The target is a PTS EIIA type-1 domain-containing protein from Lactobacillaceae.

Target sequence: MGLFSKKVELFAPVDGDLKPISEAGDELFASKAMGDGFVVIPTSNSIYSPVKGKIVSVFPTKHALTIKNGKFEYLLHLGIDTVELNGKGFDIKVSEGDSVDENTLLGTVDFDFVKKSDKKADVMLICTNLKDSQKVSLDGLDQVGHSNKIGVIN

Starting minibinder sequence: MKFDFRFTEEELEILARYYGAFFVKAYQRLEEKAESNPKYRRKAELLYKYLKRQLEVLEKKYLD

Here is the predicted structure of the unmutated complex.
């Protein structure tokens, strides 16, 4: 493919084990009811942007963010059922309107605390407005480092 | 068929304020479509059950 057909690139938001969204730890996400995407099971605490784009919102309890780039909207969801933690263990350093890319630190999550609180640590990126003809295509399923290019939207 | 997995206005306000308006909007879009399309009925049910679980946690922390 030449430059004229370049696809939207997706990047690992955190160091860890990359899995398809169908392996997420909650059926809502695993069923793709919220859209196609991926999961990283984290081995580190620093969260980077999984796309080049702009922050649209930061959730009240800091457990998720939304990002846009062009026509695509993304949910970056930090752990499962983590609203119960009420922001404890989450330190988000970006705000609505901020421009971000794969090298932008979004914040940190204390995943040891999350797991000790009996919560799954799945870090999920979901593109929420894909057309039926579009999907997330991953370059491979393996251990990844933050900011690695790991896939595209087809 | 009529979609039966519904929140009250008060419940949606709690979810939007304390969880995130994004998920409330997603639920509302799926609920509207679920009235006429079985594909969206399953997705709406999953989102309802997920948000119901979050709402129960929020109600214990902020309203009881």
């Amino acid at each position: 493919m030449g430059l004229f057909s370049k696809k939207v690139e997706l990047f690992a938001p955190v160091d860890g084990d990359l899995k398809p969204i169908s392996e997420a730890g909650d059926e809502l996400f695993a069923s793709k009811a919220m859209g196609d995407g991926f999961v990283v099971i984290p081995t580190s605490n620093s969260i980077y942007s999984p796309v080049k784009g702009k922050i649209v919102s930061v959730f009240p309890t800091k457990h998720a963010l939304t990002i846009k780039n062009g026509k695509f909207e993304y949910l970056l969801h930090l752990g499962i059922d983590t609203v119960e933690l009420n922001g404890k263990g989450f330190d988000i350093k970006v705000s609505e309107g901020d421009s971000v890319d794969e090298n932008t630190l979004l914040g940190t999550v204390d995943f040891d605390f999350v797991k000790k609180s009996d919560k799954k640590a799945d870090v999920m990126l979901i593109c929420t407005n894909l057309k039926d003809s579009q999907k997330v295509s991953l370059d491979g399923l393996d251990q990844v480092g933050h900011s690695n290019k790991i896939g595209v939207i087809n | 068929m009529k979609f039966d997995f519904r929140f009250t206005e008060e419940e949606l306000e709690i979810l939007a304020r304390y969880y995130g308006a994004f998920f409330v909007k997603a639920y509302q879009r799926l609920e509207e479509k679920a009235e006429s399309n079985p594909k969206y009925r399953r997705k709406a049910e999953l989102l309802y059950k997920y948000l119901k679980r979050q709402l129960e946690v929020l109600e214990k922390k902020y309203l009881d």

All structures and binding effects described here are computed, not measured.

## Candidate 1: K43R

On a quick computational pass, K43R seems binding-neutral. In binder helix 3, K43 rests against target A33. Arginine keeps that contact and adds a hydrogen bond to the A33 backbone, but the extra bond brings no clear advantage. The starting design remains the baseline.

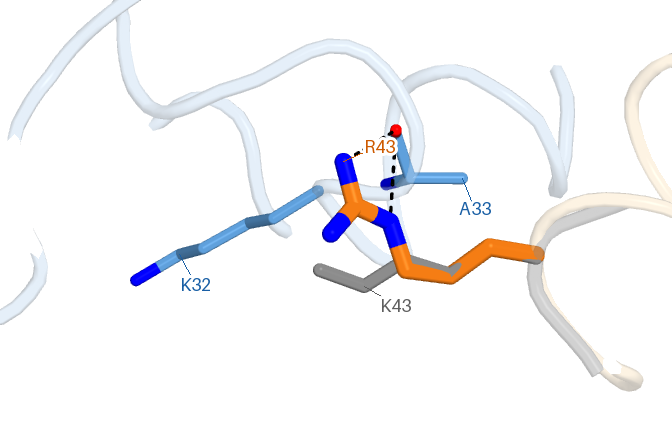
K43R beside target K32 and A33, with the old side chain gray, the new one orange and target residues blue. Each close-up shows one of several predicted models, with close polar atoms joined by dashes; the description keeps to bonds found in a majority of the models.

## Candidate 2: Y19H, L47Y, R53E

The Y19H/L47Y/R53E variant is predicted to bind far less strongly. In the baseline, binder Y19 contacts target H63 and V83 and hydrogen-bonds to H77. Binder L47 lies against target L28 and M34, and binder R53 forms salt bridges with target D26 and D81.

The variant cannot be placed reliably, so its contacts are unknown. A glutamate facing two aspartates is a plausible liability, though the mutations are not separated. None is kept.

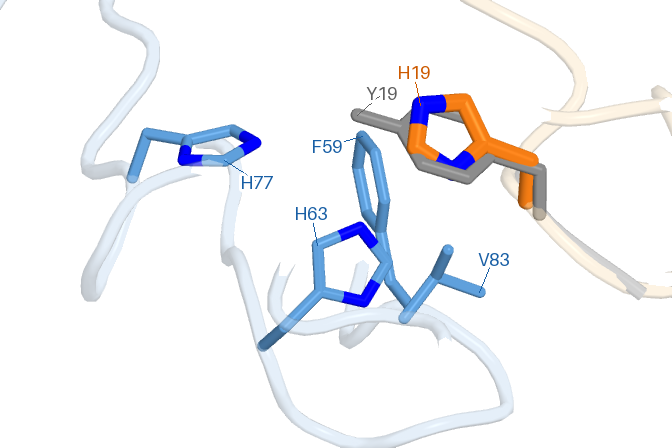
Y19H laid onto the baseline pose, with target F59, H63, H77 and V83.

## Candidate 3: Q54H

Per the model, Q54H probably enhances recognition of the target. This helix 3 glutamine hydrogen-bonds to target D81 and touches V83. Histidine preserves the bond and spreads its packing across target D81, V83 and E84, suggesting that a flat, polar ring covers this patch better. Elsewhere, binder Y18 gains a backbone hydrogen bond with target T61. Q54H enters the baseline.

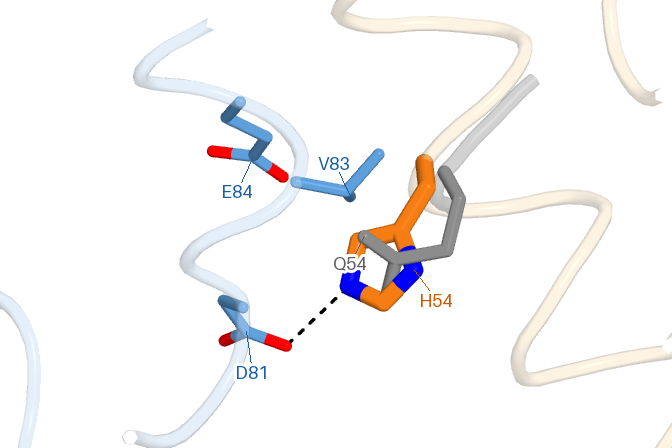
Q54H with target D81, V83 and E84.

## Candidate 4: F23V, Y50G, H54N

Given F23V, Y50G and H54N, predicted binding drops sharply. In helix 2, valine keeps binder F23's contact with target M34 but loses F59. Glycine removes the binder Y50 side chain, which lies against target D26, L28 and F29 and hydrogen-bonds to H77. Binder N54 only grazes target H63 and V83, and the pose shifts.

Lost packing probably contributes, as may glycine's tendency to weaken helices. The baseline stands.

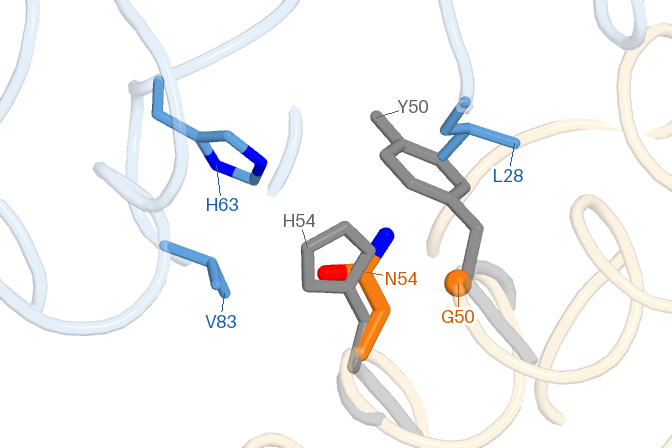
H54N and Y50G with target L28, H63 and V83, the old binder laid onto the new pose.

## Candidate 5: Y19I, F22N

A quick look at Y19I with F22N suggests weaker predicted binding. In helix 1, binder I19 keeps target F59 and gains a backbone hydrogen bond with S57, but loses H63 and V83. In helix 2, binder F22 covers target M34, F59, T66, L75 and T128, whereas asparagine reaches only E73, with a hydrogen bond.

The pose shifts, and the new bonds apparently do not repay the loss of largely nonpolar packing. Neither mutation is kept.

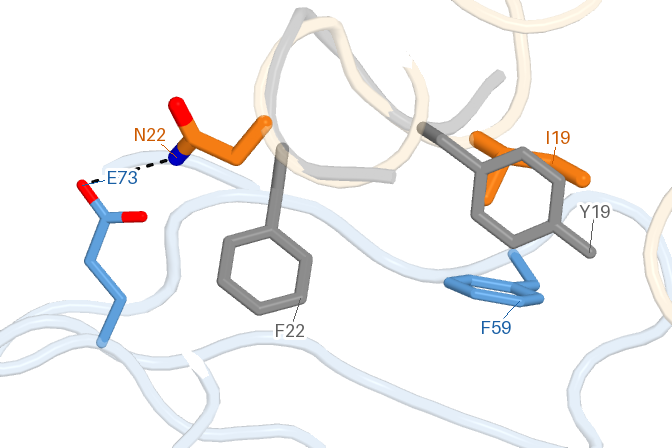
F22N and Y19I with target F59 and E73, the old binder laid onto the new pose.

## Candidate 6: F22I, F23I, R53K

The F22I/F23I/R53K variant is expected to bind more strongly. The binder settles into a different pose, with I22 against target V56, T66 and E73. Binder I23 gives up target F59 and only brushes M34 and L75. Binder K53 keeps the salt bridge to target D81 and trades D26 for E84.

Binder K25 now pairs with target E73, and binder Y19 gains target S57 and P60 while losing H63. Smaller but still nonpolar side chains may allow this seating, though no mutation can be credited alone. All three join the baseline.

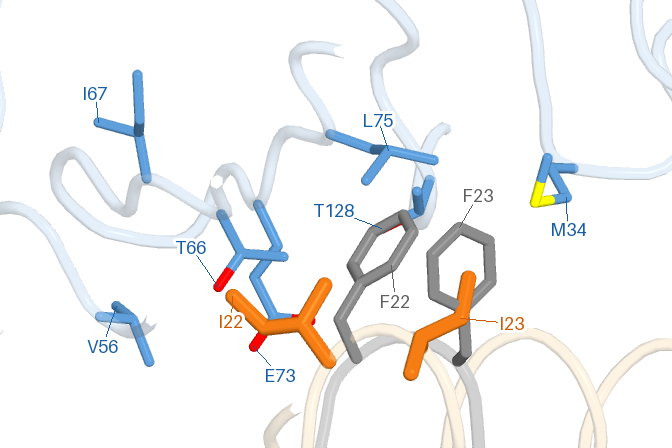
F22I and F23I with target M34, V56, T66, E73 and L75, the old binder laid onto the new pose.

## Candidate 7: R42L, L47R

Per the model, R42L with L47R probably impairs recognition severely. Both sit in helix 3. Leucine forfeits binder R42's salt bridge to target E27. Binder R47 keeps target M34 and hydrogen-bonds to the A33 backbone, but loses L28. Removing a charge pair and placing a charge on a nonpolar patch could both be costly. The baseline is unchanged.

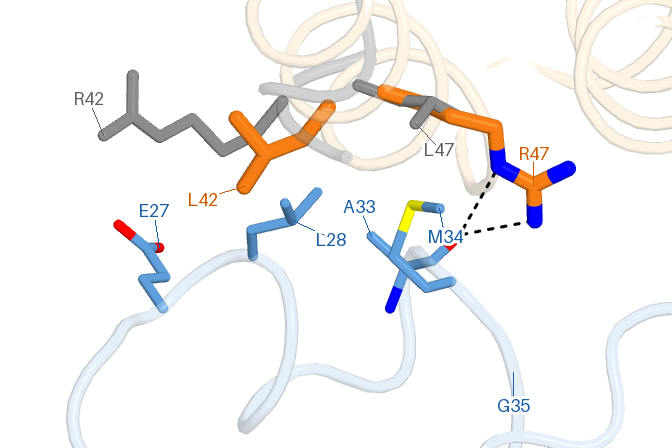
L47R and R42L with target E27, L28, A33 and M34.

## Candidate 8: K53R, K61Q

With K53R and K61Q, computed binding stays about level. Binder R53 makes the same salt bridges as lysine, to target D81 and E84, so either positive residue seems to serve. Near the end of helix 3, binder Q61 turns a glancing contact with target N86 into a hydrogen bond, without a net benefit for the pair. Neither is carried forward.

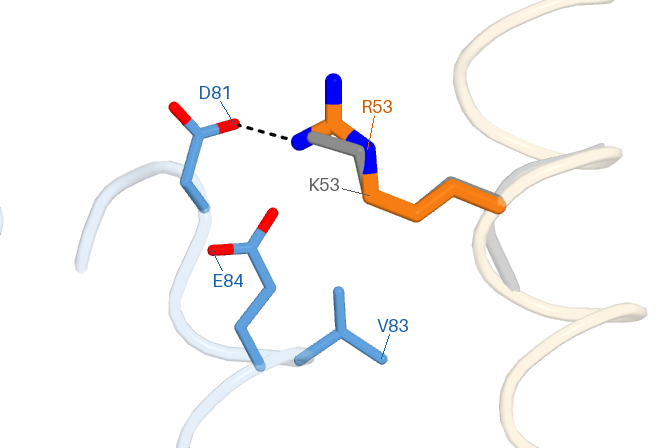
K53R with target D81, V83 and E84.

## Candidate 9: L47V

On a quick pass, L47V seems neutral for predicted binding. Valine retains leucine's contacts with target L28 and M34 and adds A33. The patch appears to tolerate a smaller nonpolar side chain, and the baseline keeps L47.

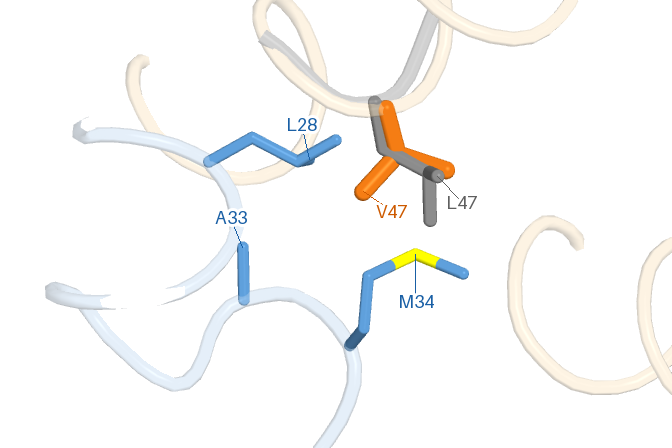
L47V with target L28, A33 and M34.

## Candidate 10: Y19I, K25N, H54N

The Y19I/K25N/H54N variant is predicted to bind less strongly. Binder I19 holds target S57 and F59 but loses P60, and binder N25 gives up the salt bridge to target E73. In the baseline pose, binder H54 sits against target F59 and V83 and hydrogen-bonds to H63, while asparagine hardly reaches them. Any of these losses could matter, and the candidate is set aside.

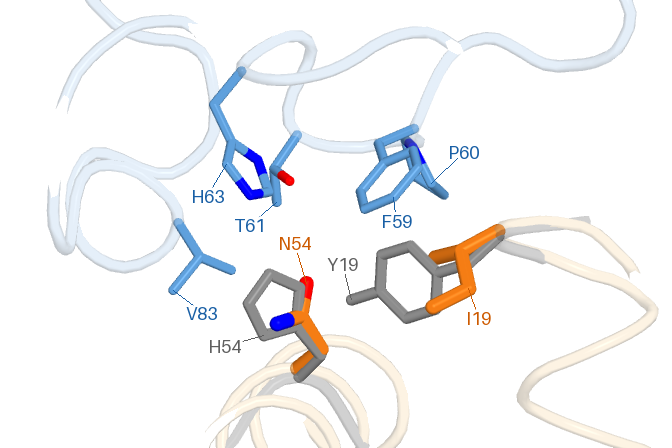
Y19I and H54N with target F59, P60, H63 and V83.

## Candidate 11: R29Y, K43Y, Y50N

Per the model, R29Y, K43Y and Y50N together probably weaken recognition greatly. In helix 2, binder R29 hydrogen-bonds to the target T128 backbone and touches N129, but tyrosine finds no stable partner. Binder Y43 adds packing against target L28 and loses the bond to the S31 backbone.

Binder N50 loses target L28 and the H77 hydrogen bond. This echoes candidate 4 and points to binder Y50 as an anchor, although neither candidate isolates it. The baseline stands.

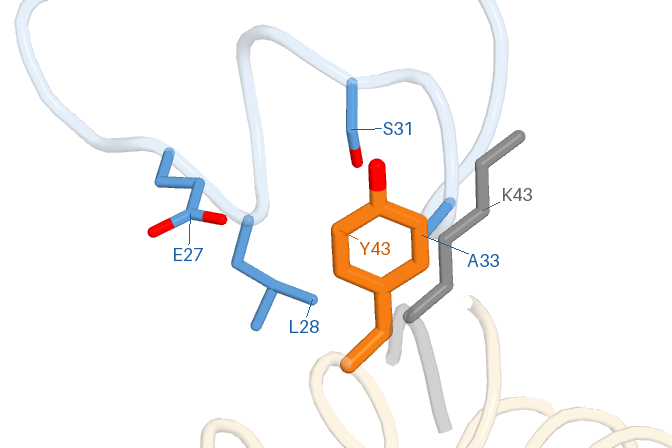
K43Y with target E27, L28, S31 and A33.

## Candidate 12: A26V, R29Y, L30I

Given A26V, R29Y and L30I, modelled binding drops. In the baseline, binder A26 grazes target T128, binder R29 bonds to that residue's backbone, and binder L30 meets target A33. None of the replacements holds a steady contact, so this stretch of helix 2 seems to fit less well. All three are discarded.

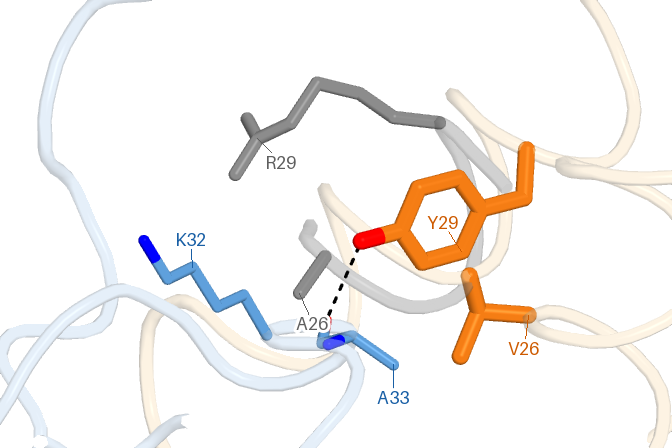
R29Y and A26V with target K32 and A33, the old binder laid onto the new pose.

## Candidate 13: H54E, K61N

At first pass, H54E with K61N seems binding-neutral in the model. Binder E54 reproduces histidine's packing against target F59 and V83 and its hydrogen bond to H63, suggesting that reach and hydrogen bonding matter more here than a ring. Binder N61 adds a hydrogen bond to target N86. The pair is not adopted.

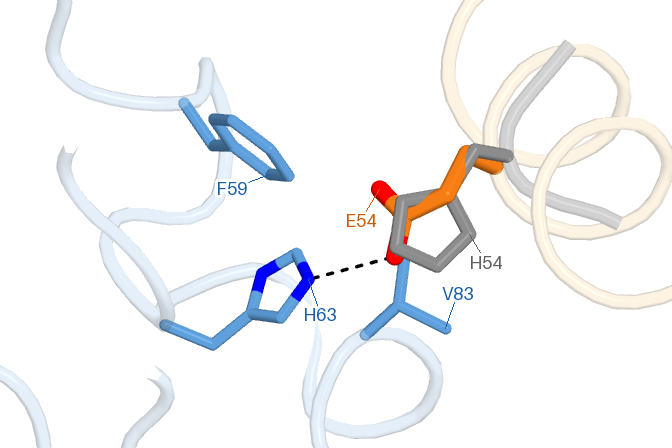
H54E with target F59, H63 and V83.

## Candidate 14: L47F, K61N

The L47F/K61N variant is predicted to bind more strongly. Binder F47 offers a larger nonpolar surface to the same target residues, L28 and M34, and binder I23 and Y50 also close in on target M34. Binder N61 again hydrogen-bonds to target N86.

The level result in candidate 13 hints that phenylalanine contributes, but that candidate also changes position 54, so the credit stays shared. Both mutations enter the baseline.

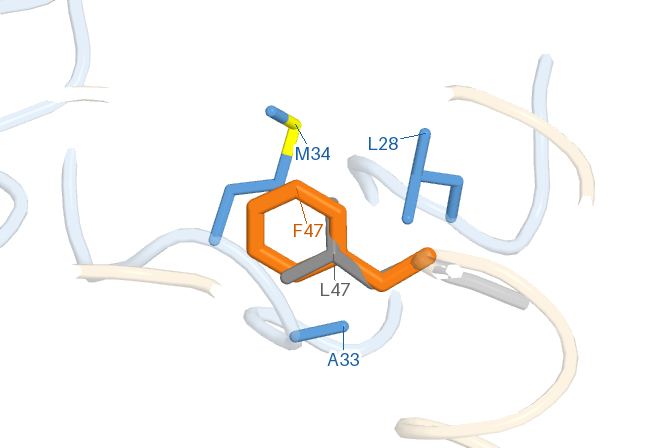
L47F with target L28, A33 and M34.

## Candidate 15: K43Q

Per the model, K43Q probably leaves recognition intact. Glutamine loses some packing against target S31 but keeps the hydrogen bond to its backbone and the contact with A33. A positive charge therefore looks unnecessary here. The baseline retains K43.

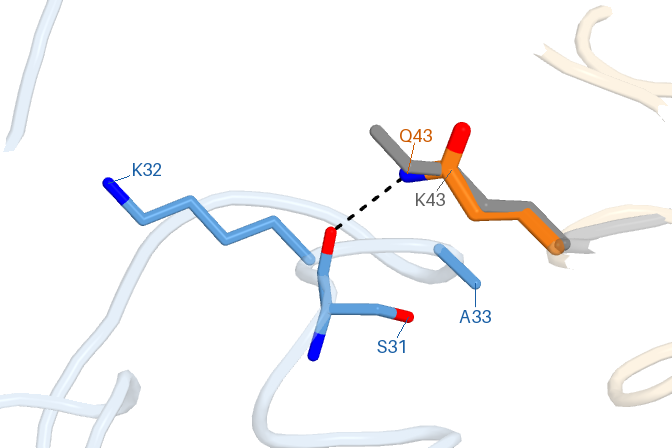
K43Q with target S31, K32 and A33.

## Candidate 16: K33H

With K33H, predicted binding stays about level. Binder K33, in helix 2, only skims target D132, and histidine makes no lasting contact, so there is probably little to lose. The mutation is not kept.

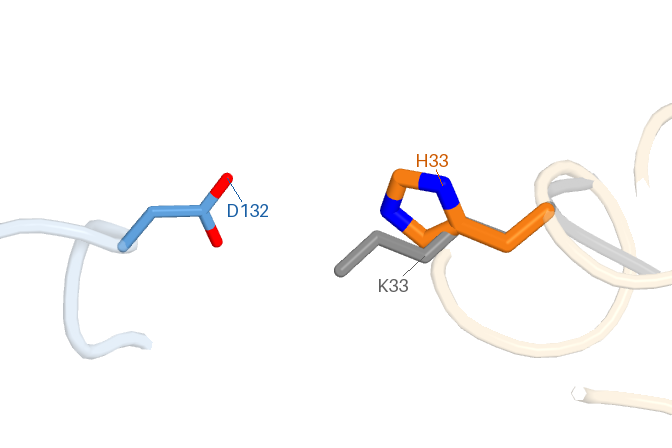
K33H with target D132.

## What the predictions favor

The best design is candidate 14, which carries F22I, F23I, L47F, R53K, Q54H and K61N. It is predicted to bind far better than the start, with a confidently modelled interface.

Final sequence: MKFDFRFTEEELEILARYYGAIIVKAYQRLEEKAESNPKYRRKAELFYKYLKKHLEVLEKNYLD

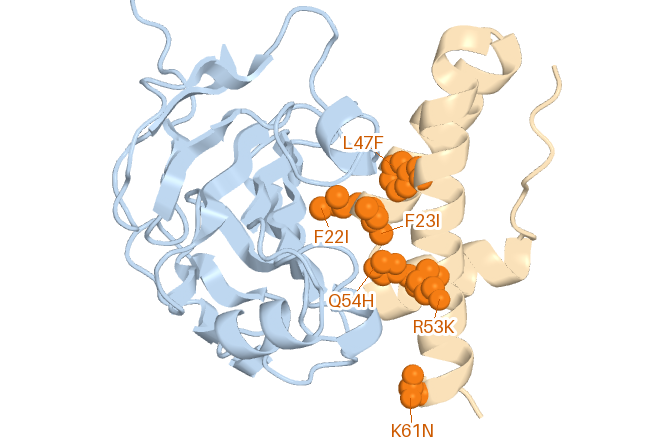
The final complex, with the target pale blue, the binder pale orange and side chains that differ from the start as orange spheres.

The predictions favor nonpolar cover over target L28 and M34, supplied by binder I23, L46, F47 and Y50, with Y50 also hydrogen-bonding to target H77. They also favor an aromatic binder residue 19 against target F59 and P60, and a nonpolar binder residue 22 against target V56 and T66. Binder position 54 suits a side chain that can both pack and hydrogen-bond to target H63, such as histidine or possibly glutamate.

Around this core, the favored design pairs binder K25 and R42 with target E73 and E27. Binder R29 and K43 donate hydrogen bonds to the target backbone, and binder N61 bonds to target N86. Binder positions 33 and 43 tolerate the single mutations tried.

The predictions disfavor combinations that strip the ring from binder Y19 or Y50, put asparagine at 22 or 54, place arginine at 47 or glutamate at 53, or remove the positive side chains at 25, 29 or 42. Each of these cautions comes from grouped mutations, so the individual costs remain uncertain.